How do you cover a surface that is greasy in some places and polar in others, without burying a polar group that has no partner? That is the problem posed by the secretion system C-terminal sorting domain-containing protein from the FCB group of bacteria. Our site spans strands and loops, mixing hydrophobic side chains with exposed backbone and a lysine. Our binder is a nanobody, numbered sequentially along its chain.

The target sequence: MPVNYPVIQAYPNPFNPTTVISFELPVSSLVNLAVYDVSGRLISTVVNGWRDAGVHEVTFDGSGLVSGIYIYQLDIGSHSASGKMVLMK

The starting nanobody: EVQLVESGGGTVQPGGSLRLSCEVSGTISSNIDGGWDRQAPGKQRELVATIYKDGIKVYADSVKGRFAISRDKDKNTVYLEMNNLKPEDTAVYYCDVDSITSSNGFNIFSWGQGTQVTVSS

Modelled complex:
């Protein structure tokens, strides 16, 4: 895995209506991965639970959502990462 | 901590040009994804442009051919050149940045407080 790649990313981005959120854990951790809209409203908790170290991929389905900006946030204890996803139906 | 300073907004006539700047500072690596979003009154915030750390650029259809996103990695600054501006481009423009810390590779998404662009006849 390349140095300087983000810990978490979504591809495709922009997406319609699905994307894959991928993240890498350097050590096994308790993970919360959530998606929010721009107002901070929780849209979905995509991952909540223990995950082993390594690469994880999860599908996010935006088919029930309006086109717009969504924010994913990964929390793994003392660290967090976040990014923007754009749904373009 | 990442800090964003946006500048370059203002009022112009239709057909005019503006250049938005977003200077990024804080404890970050030099490899950042940058972008611009906008929100007009009563409208949802929408993507305008994104520049990825590898140099790939993505634009909303409504701005293709008129807007150009770029970056100066030495200054950690993201730019948006806006040409042939139209009244429908009137909005608050927000810089957004995905940055990576050099020590652990964690990305931090941030965006600024916005700069007003007004295109009026």
């Amino acid at each position: 895995m390349p140095v300087n790649y983000p810990v978490i990313q979504a591809y495709p981005n922009p997406f319609n209506p699905t994307t894959v959120i991928s993240f890498e854990l350097p050590v096994s951790s308790l993970v919360n991965l959530a998606v929010y809209d721009v107002s901070g409203r929780l849209i979905s908790t995509v991952v909540n639970g223990w995950r082993d170290a390594g690469v994880h991929e999860v599908t996010f389905d935006g088919s029930g959502l309006v086109s717009g900006i969504y924010i994913y946030q990964l929390d793994i204890g003392s660290h967090s990462a976040s990014g923007k996803m754009v749904l373009m139906k | 901590e990442v800090q964003l300073v946006e500048s370059g907004g203002g009022t112009v006539q239709p057909g005019g040009s503006l250049r938005l700047s977003c200077e990024v500072s804080g404890t970050i690596s030099s490899n950042i994804d940058g972008g611009w979003d906008r929100q007009a009154p009563g409208k949802q915030r929408e993507l305008v442009a994104t520049i990825y750390k590898d140099g790939i650029k993505v634009y909303a259809d409504s701005v293709k051919g008129r807007f150009a996103i770029s970056r100066d990695k030495d200054k950690n600054t993201v730019y948006l050149e806006m040409n042939n501006l139209k009244p429908e481009d009137t909005a608050v423009y927000y810089c957004d940045v995905d940055s990576i810390t050099s020590s652990n590779g964690f990305n931090i998404f941030s965006w600024g407080q916005g700069t007003q662009v007004t295109v009026s006849s």

Every structure here is computed, and every change in binding reflects how a structure prediction model rates the interface, not a measurement.

At the start, the binder's CDR3 loop runs along the target around Ser82, while its framework Asp37 and Trp111 rest on target Ile69, Val38 and Ile71. Binder Asp96 forms a salt bridge with target Lys84. All mutations are in the binder, and each variant is built on the running best and compared with it.

## Variant 1: N104T and N107R

We begin in CDR3. Asn104 grazes target Val7 and His79, while Asn107 packs on Pro6 and hydrogen-bonds to the backbone of Val7, Ile8 and Ser82. With both replaced, predicted affinity rises, and this becomes the running best.

Thr104 only brushes target Tyr5. Arg107 keeps bonds to the Ile8 and Ser82 backbone, lies against Ile8 and adds a hydrogen bond to Tyr72. Arginine's long stem and polar tip plausibly suit this mixed patch, though we cannot separate the two mutations.

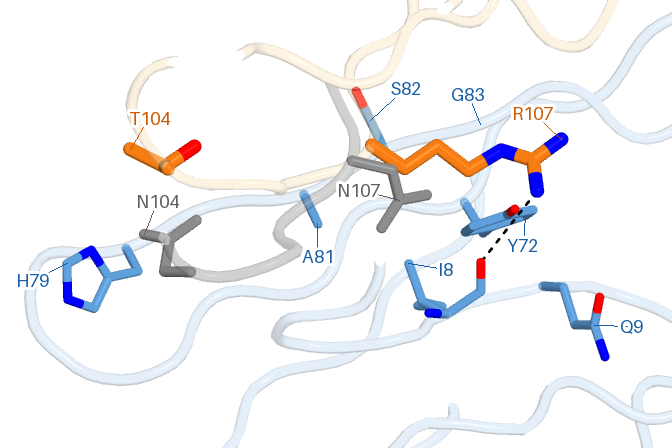
N107R and N104T near target Ile8, Tyr72, His79 and Ser82, with old side chains gray, new ones orange and target residues blue. Throughout, dashed lines are the polar contacts of just the one model drawn; some don't hold up in repeat predictions, and the text doesn't count them.

## Variant 2: F109W

Phe109, in CDR3, lies across target Ile71, Ser82, Gly83 and Lys84, with its backbone bonded to Ser82. Enlarge it to tryptophan, and the design is far less likely to bind, by the model. No reliable pose emerges, so we can only suspect that the larger ring is hard to accommodate.

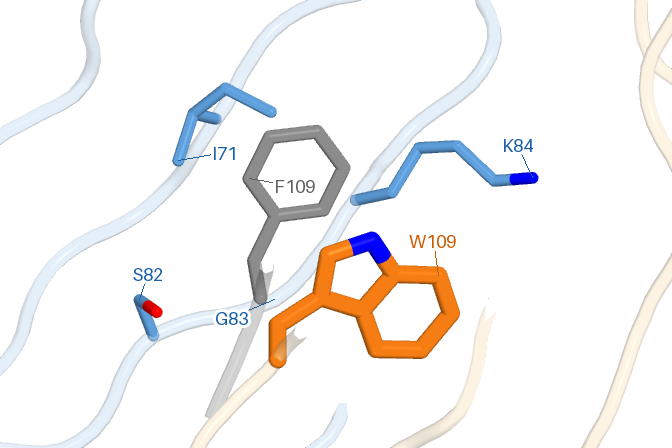
F109W beside target Ile71, Ser82, Gly83 and Lys84.

## Variant 3: F106H and F109S

Now Phe109 gives up its ring over target Ile71, and CDR3's Phe106, which rests on Tyr5, Pro6 and His79, becomes histidine. The modelled interface deteriorates sharply, leaving no trustworthy pose. Both mutations reduce hydrophobic surface, and either could be responsible.

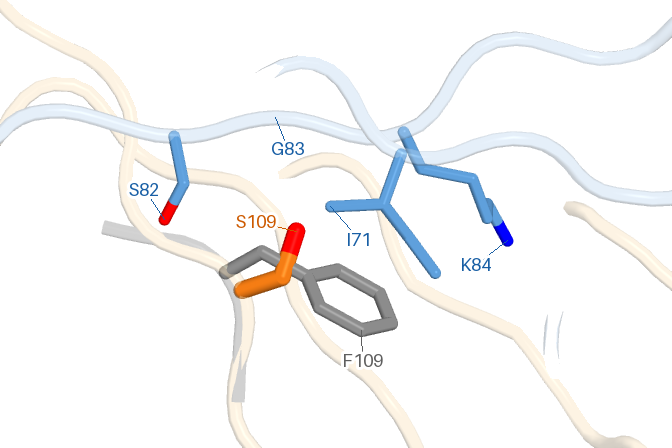
F109S, laid onto the earlier design's pose, near target Ile71, Ser82, Gly83 and Lys84.

## Variant 4: R107Y

Binder Arg107 bonds to target Tyr72 and the Ile8 backbone. Tyrosine in its place underperforms badly in silico, and the model cannot place the binder with confidence. A rigid ring probably cannot reproduce the hydrogen bonds that arginine, or asparagine before it, makes here.

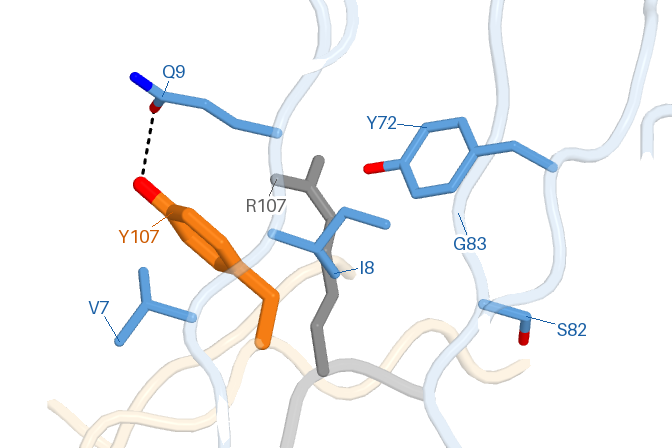
R107Y among target Val7, Ile8, Tyr72 and Ser82.

## Variant 5: Y52F

Over in CDR2, Tyr52 sits against target Asn13 and Pro14. We remove just its hydroxyl. The modelled interface improves, and we carry Y52F forward.

Phe52 keeps those contacts and reaches target Val86, which binder Thr50 now touches too. A plain hydrocarbon ring likely suits the proline and valine better than one carrying a hydroxyl with no evident partner.

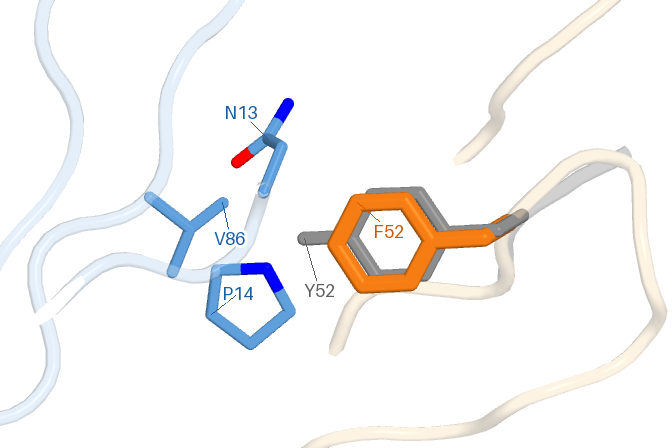
Y52F next to target Asn13, Pro14 and Val86.

## Variant 6: S102L and F106L

Back in CDR3, Ser102 has no stable contact, and Phe106 now rests on target His79. Two leucines leave predicted affinity essentially unchanged, so the running best stays.

Leu102 finds no partner, and Leu106 shifts to target Tyr5 and Pro6. Binder Thr104 and Arg107 gain packing while Asp37 leaves target Ile69, so the changes may simply offset each other.

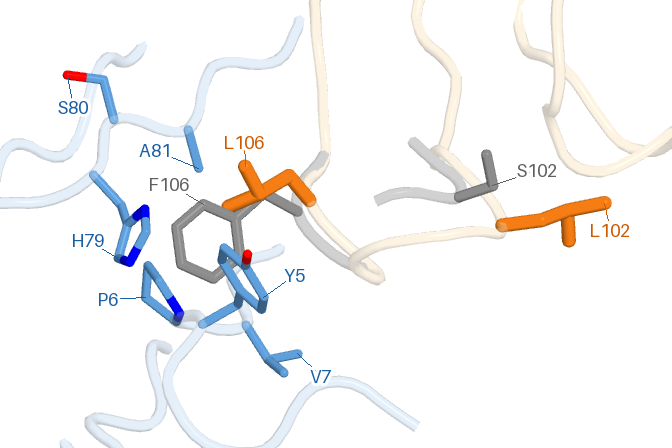
F106L and S102L, with target Tyr5, Pro6 and His79.

## Variant 7: F52L and D98F

Phe52 covers target Asn13, Pro14 and Val86. Asp98, in CDR3, packs on Gly83 and hydrogen-bonds to the Lys84 backbone. Predicted affinity falls steeply when both change, and no dependable pose remains. We have removed a ring in one place and swapped a polar group for bulk in another, and either might be too costly.

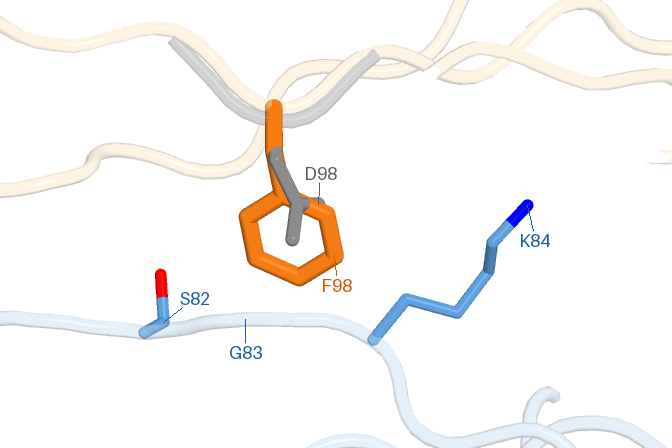
D98F, laid onto the earlier design's pose, beside target Ser82, Gly83 and Lys84.

## Variant 8: I108V

CDR3's Ile108 only skims target Ser80, Ala81 and Ser82. Trimmed to valine, it performs about the same in silico and is not kept. Val108 bonds to Ser82 backbone to backbone, and binder Asp98 adds packing on target Lys84. The missing methyl group apparently contributes little.

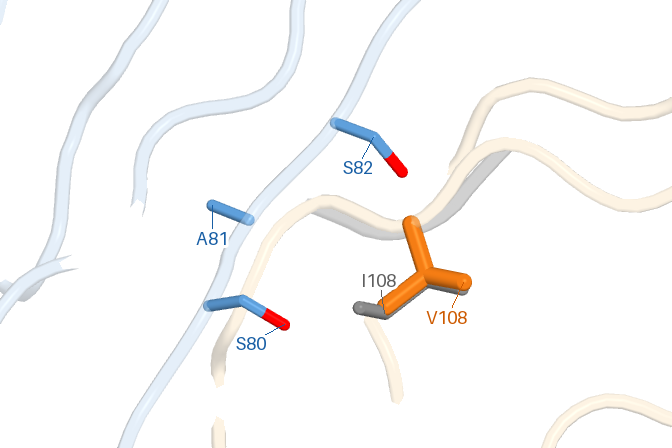
I108V alongside target Ser80, Ala81 and Ser82.

## Variant 9: D98T and F109W

These two binder positions share a stretch of target: Asp98 bonds to the Lys84 backbone, and Phe109 spans Ile71 and Ser82 through Lys84. By the model, the double mutant is much less likely to bind.

Trp109 retains phenylalanine's contacts, but Thr98 loses the hydrogen bond. Binder Trp111 comes off target Val38 and Ile71, and Arg107 stops packing on Ile8. The larger ring may displace its neighbours, which would fit variant 2, though D98T could add to the loss.

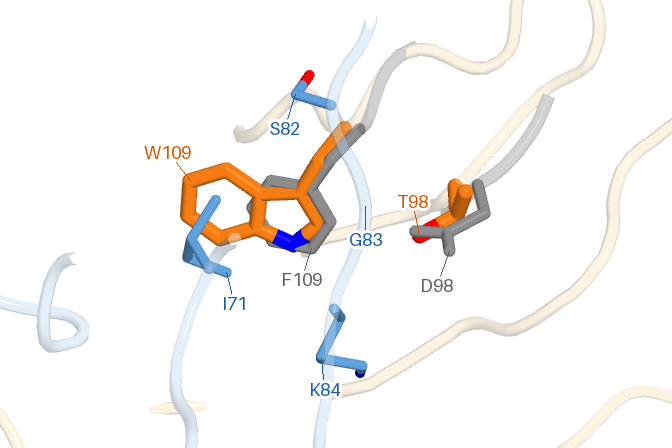
F109W and D98T against target Ile71, Ser82, Gly83 and Lys84.

## Variant 10: D33S and I108Y

Both old residues make only glancing contact, CDR1's Asp33 with target Asn13 and Ile108 with Ser80 through Ser82. This variant underperforms severely in silico and has no credible pose. Such light contacts do not explain the loss. Tyrosine might crowd the strand, or Asp33 might support the binder's own shape.

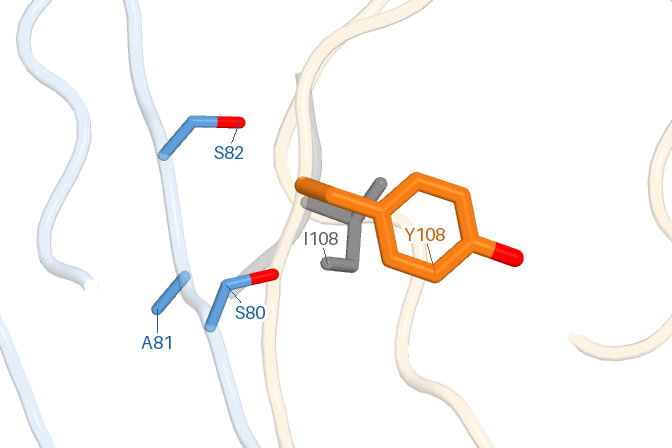
I108Y near target Ser80, Ala81 and Ser82.

## Variant 11: F106L and I108T

Here we change Phe106, on target His79, together with Ile108, at the edge of Ser82. The modelled interface holds steady, and we keep neither mutation. Leu106 touches target Val7 and His79, and Thr108 pairs with the Ser82 backbone. That bond needs no particular side chain, which may be why threonine serves.

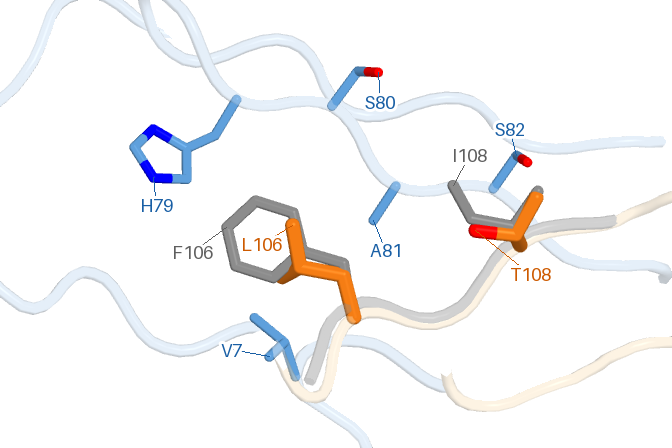
F106L and I108T, with target Val7, His79 and Ser82.

## Variant 12: T101L and F106L

Thr101, in CDR3, has no lasting contact with the target, and Phe106 leans on His79. With leucine at both positions, the design outperforms the running best in silico and takes its place.

Leu106 settles on target Tyr5, Pro6 and Ala81, while Leu101 still has no steady partner. Binder Leu47, Asp98 and Thr104 gain packing on target Gly68, Lys84 and Tyr5, respectively, and Asp37 leaves Ile69. Since F106L brings no net gain in its other pairings, Leu101 may help by shaping the loop, but it is never tested alone.

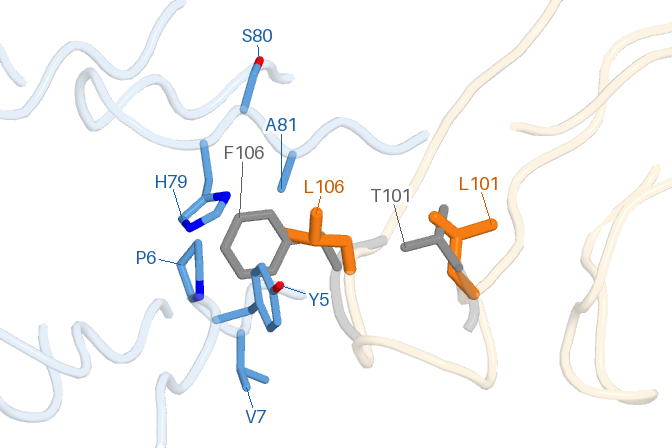
F106L and T101L, with target Tyr5, Pro6, His79 and Ala81.

## Variant 13: D98S and L106F

Asp98 packs on target Gly83 and Lys84 and bonds to the latter's backbone, while Leu106 covers Tyr5, Pro6 and Ala81. We shorten the first and restore phenylalanine at the second. Predicted affinity falls a long way.

Ser98 hardly reaches the strand and loses the bond. Phe106 packs on target Tyr5 and His79 through Ala81, but binder Leu47, Thr104 and Arg107 all lose packing. Earlier running bests tolerate Phe106, so suspicion falls on D98S, without proof.

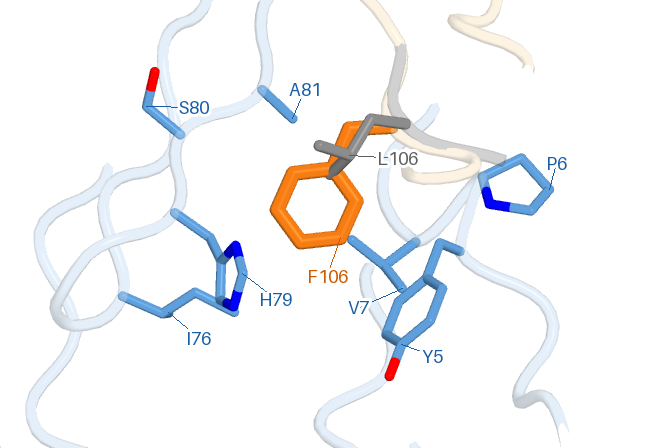
L106F among target Tyr5, Pro6, His79, Ser80 and Ala81.

## Variant 14: S99G

Ser99 sits in CDR3 with no persistent target contact. As glycine, it makes the design less likely to bind, by the model. Gly99 has no such contact either, so the interface offers no explanation. Perhaps the extra backbone freedom loosens the loop.

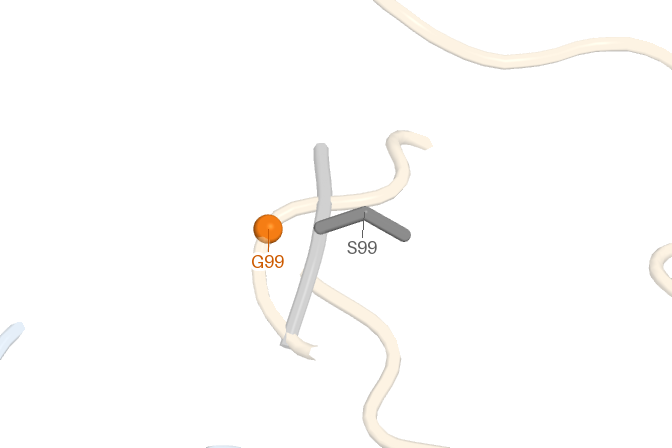
S99G, with no target residue close enough to be drawn.

## Variant 15: T50V

In CDR2, Thr50 hydrogen-bonds to target Lys84 and packs on Val86. Valine has nearly the same shape, with a methyl in place of the hydroxyl. The modelled interface deteriorates greatly.

Val50 still touches Val86, but the bond to Lys84 is gone. With size nearly constant, the likely cost is depriving the lysine of a polar partner.

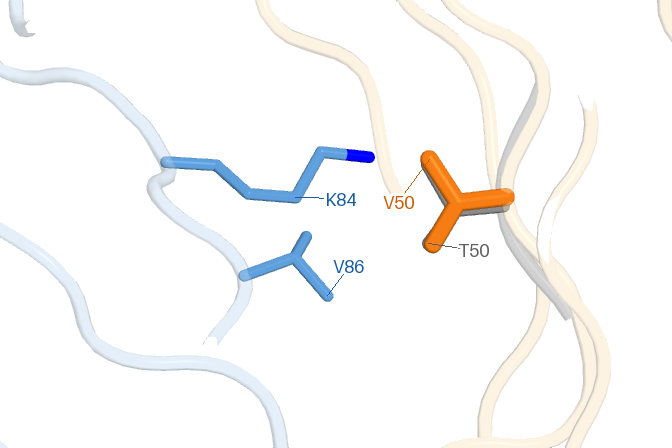
T50V beside target Lys84 and Val86.

## Variant 16: I108V

In the running best, Ile108 now makes a backbone bond with target Ser82. Trying valine in this setting leaves predicted affinity about level, and isoleucine stays.

Val108 merely grazes Ser82. Binder Asp37 regains target Ile69, while Leu47, Asp98 and Arg107 lose some packing. The model seems indifferent to this small rearrangement.

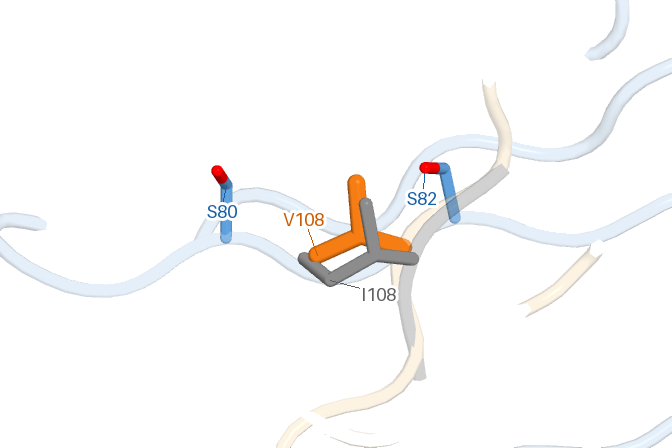
I108V near target Ser80 and Ser82.

## Variant 17: T50Y and L106D

We enlarge Thr50, the partner of target Lys84 and Val86, and put a charge in place of Leu106, on Tyr5, Pro6 and Ala81. The result underperforms by a wide margin in silico.

Tyr50 keeps a hydrogen bond to Lys84 and packs on it and Val86. Asp106 turns to bond with target His79, abandoning the hydrophobic patch. Binder Val58 gains target Pro14, but Leu47, Asp98 and Thr104 lose packing. Either tyrosine's bulk or aspartate's charge could be the cause, so keeping the lysine bond is no guarantee.

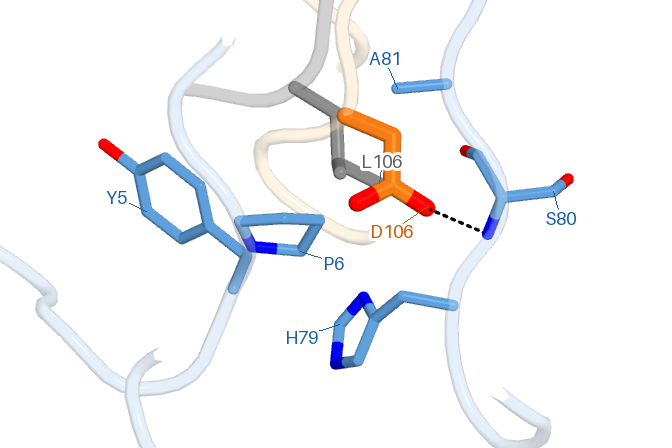
L106D among target Tyr5, Pro6, His79 and Ala81.

## Variant 18: S99G and I108V

This variant combines mutations at Ser99, which has no steady contact, and Ile108, backbone-bonded to target Ser82. Together they make binding far less likely, by the model.

Gly99 remains without a partner, and Val108 only brushes Ser82. Binder Leu106 gains target His79, but Leu47, Thr104 and Arg107 lose packing. The drop exceeds that of S99G alone, suggesting that a looser loop cannot absorb an otherwise harmless trim.

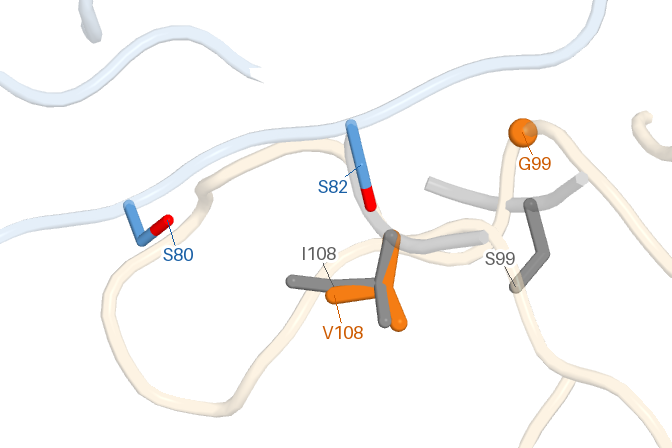
I108V and S99G, with target Ser80 and Ser82.

## Variant 19: S102L and S103L

Neither of these CDR3 serines engages the target consistently. With two leucines, the modelled interface is much as before, and the running best stands. The leucines find no steady partners either, so the added hydrophobic surface presumably has nothing to bury against.

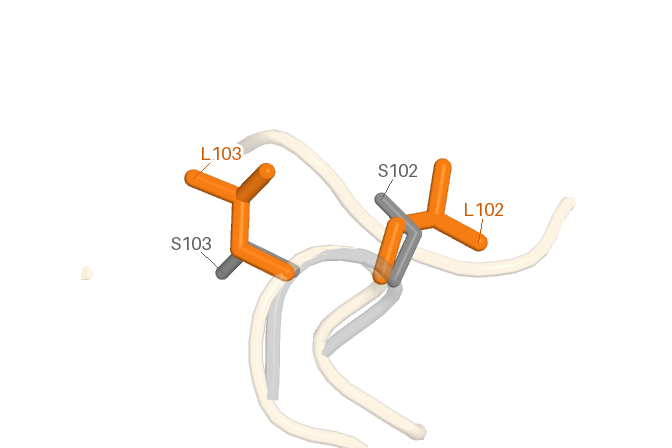
S103L and S102L, with no target residue close enough to be drawn.

## What this target wants

The best design overall is variant 12, carrying Y52F, T101L, N104T, F106L and N107R. Its interface is confidently modelled, and its predicted affinity is far above that of the starting nanobody.

The final sequence: EVQLVESGGGTVQPGGSLRLSCEVSGTISSNIDGGWDRQAPGKQRELVATIFKDGIKVYADSVKGRFAISRDKDKNTVYLEMNNLKPEDTAVYYCDVDSILSSTGLRIFSWGQGTQVTVSS

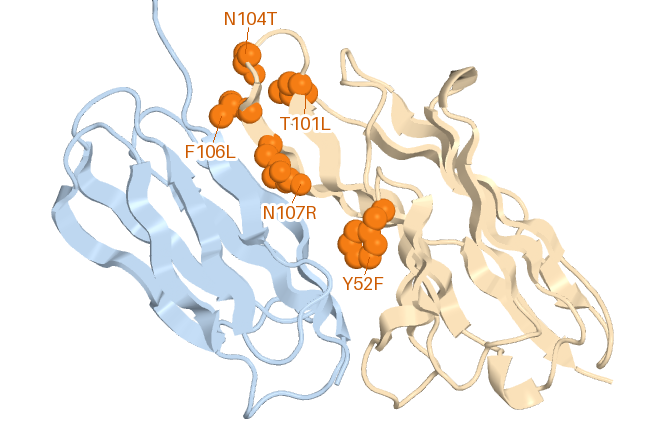
The whole final complex, with the target pale blue, the binder pale orange and side chains that differ from the start as orange spheres.

The predictions favor a CDR3 that pairs its backbone with target Ser82 through binder positions 107 to 109. At 107 they favor arginine, long enough to lie on target Ile8 and polar enough to bond to its backbone. At 109 they favor phenylalanine over target Ile71, with framework Trp111 alongside.

Around target Lys84, the favored binder residues are polar: Thr50 for a hydrogen bond, Asp96 for a salt bridge and Asp98 for the backbone. Only Thr50 is tested alone, although every variant that replaces Asp98 fares much worse in the model. The flanks call for hydrophobic side chains, with binder Phe52 on target Pro14 and Val86, and Leu106 on Tyr5, Pro6 and Ala81.

The predictions argue against tryptophan at binder position 109, tyrosine at 107, valine at 50 and glycine at 99. With less certainty, they also discourage a polar residue at 106 and a bulky one at 108. Extra hydrophobic surface at 102 and 103 brings no computed gain.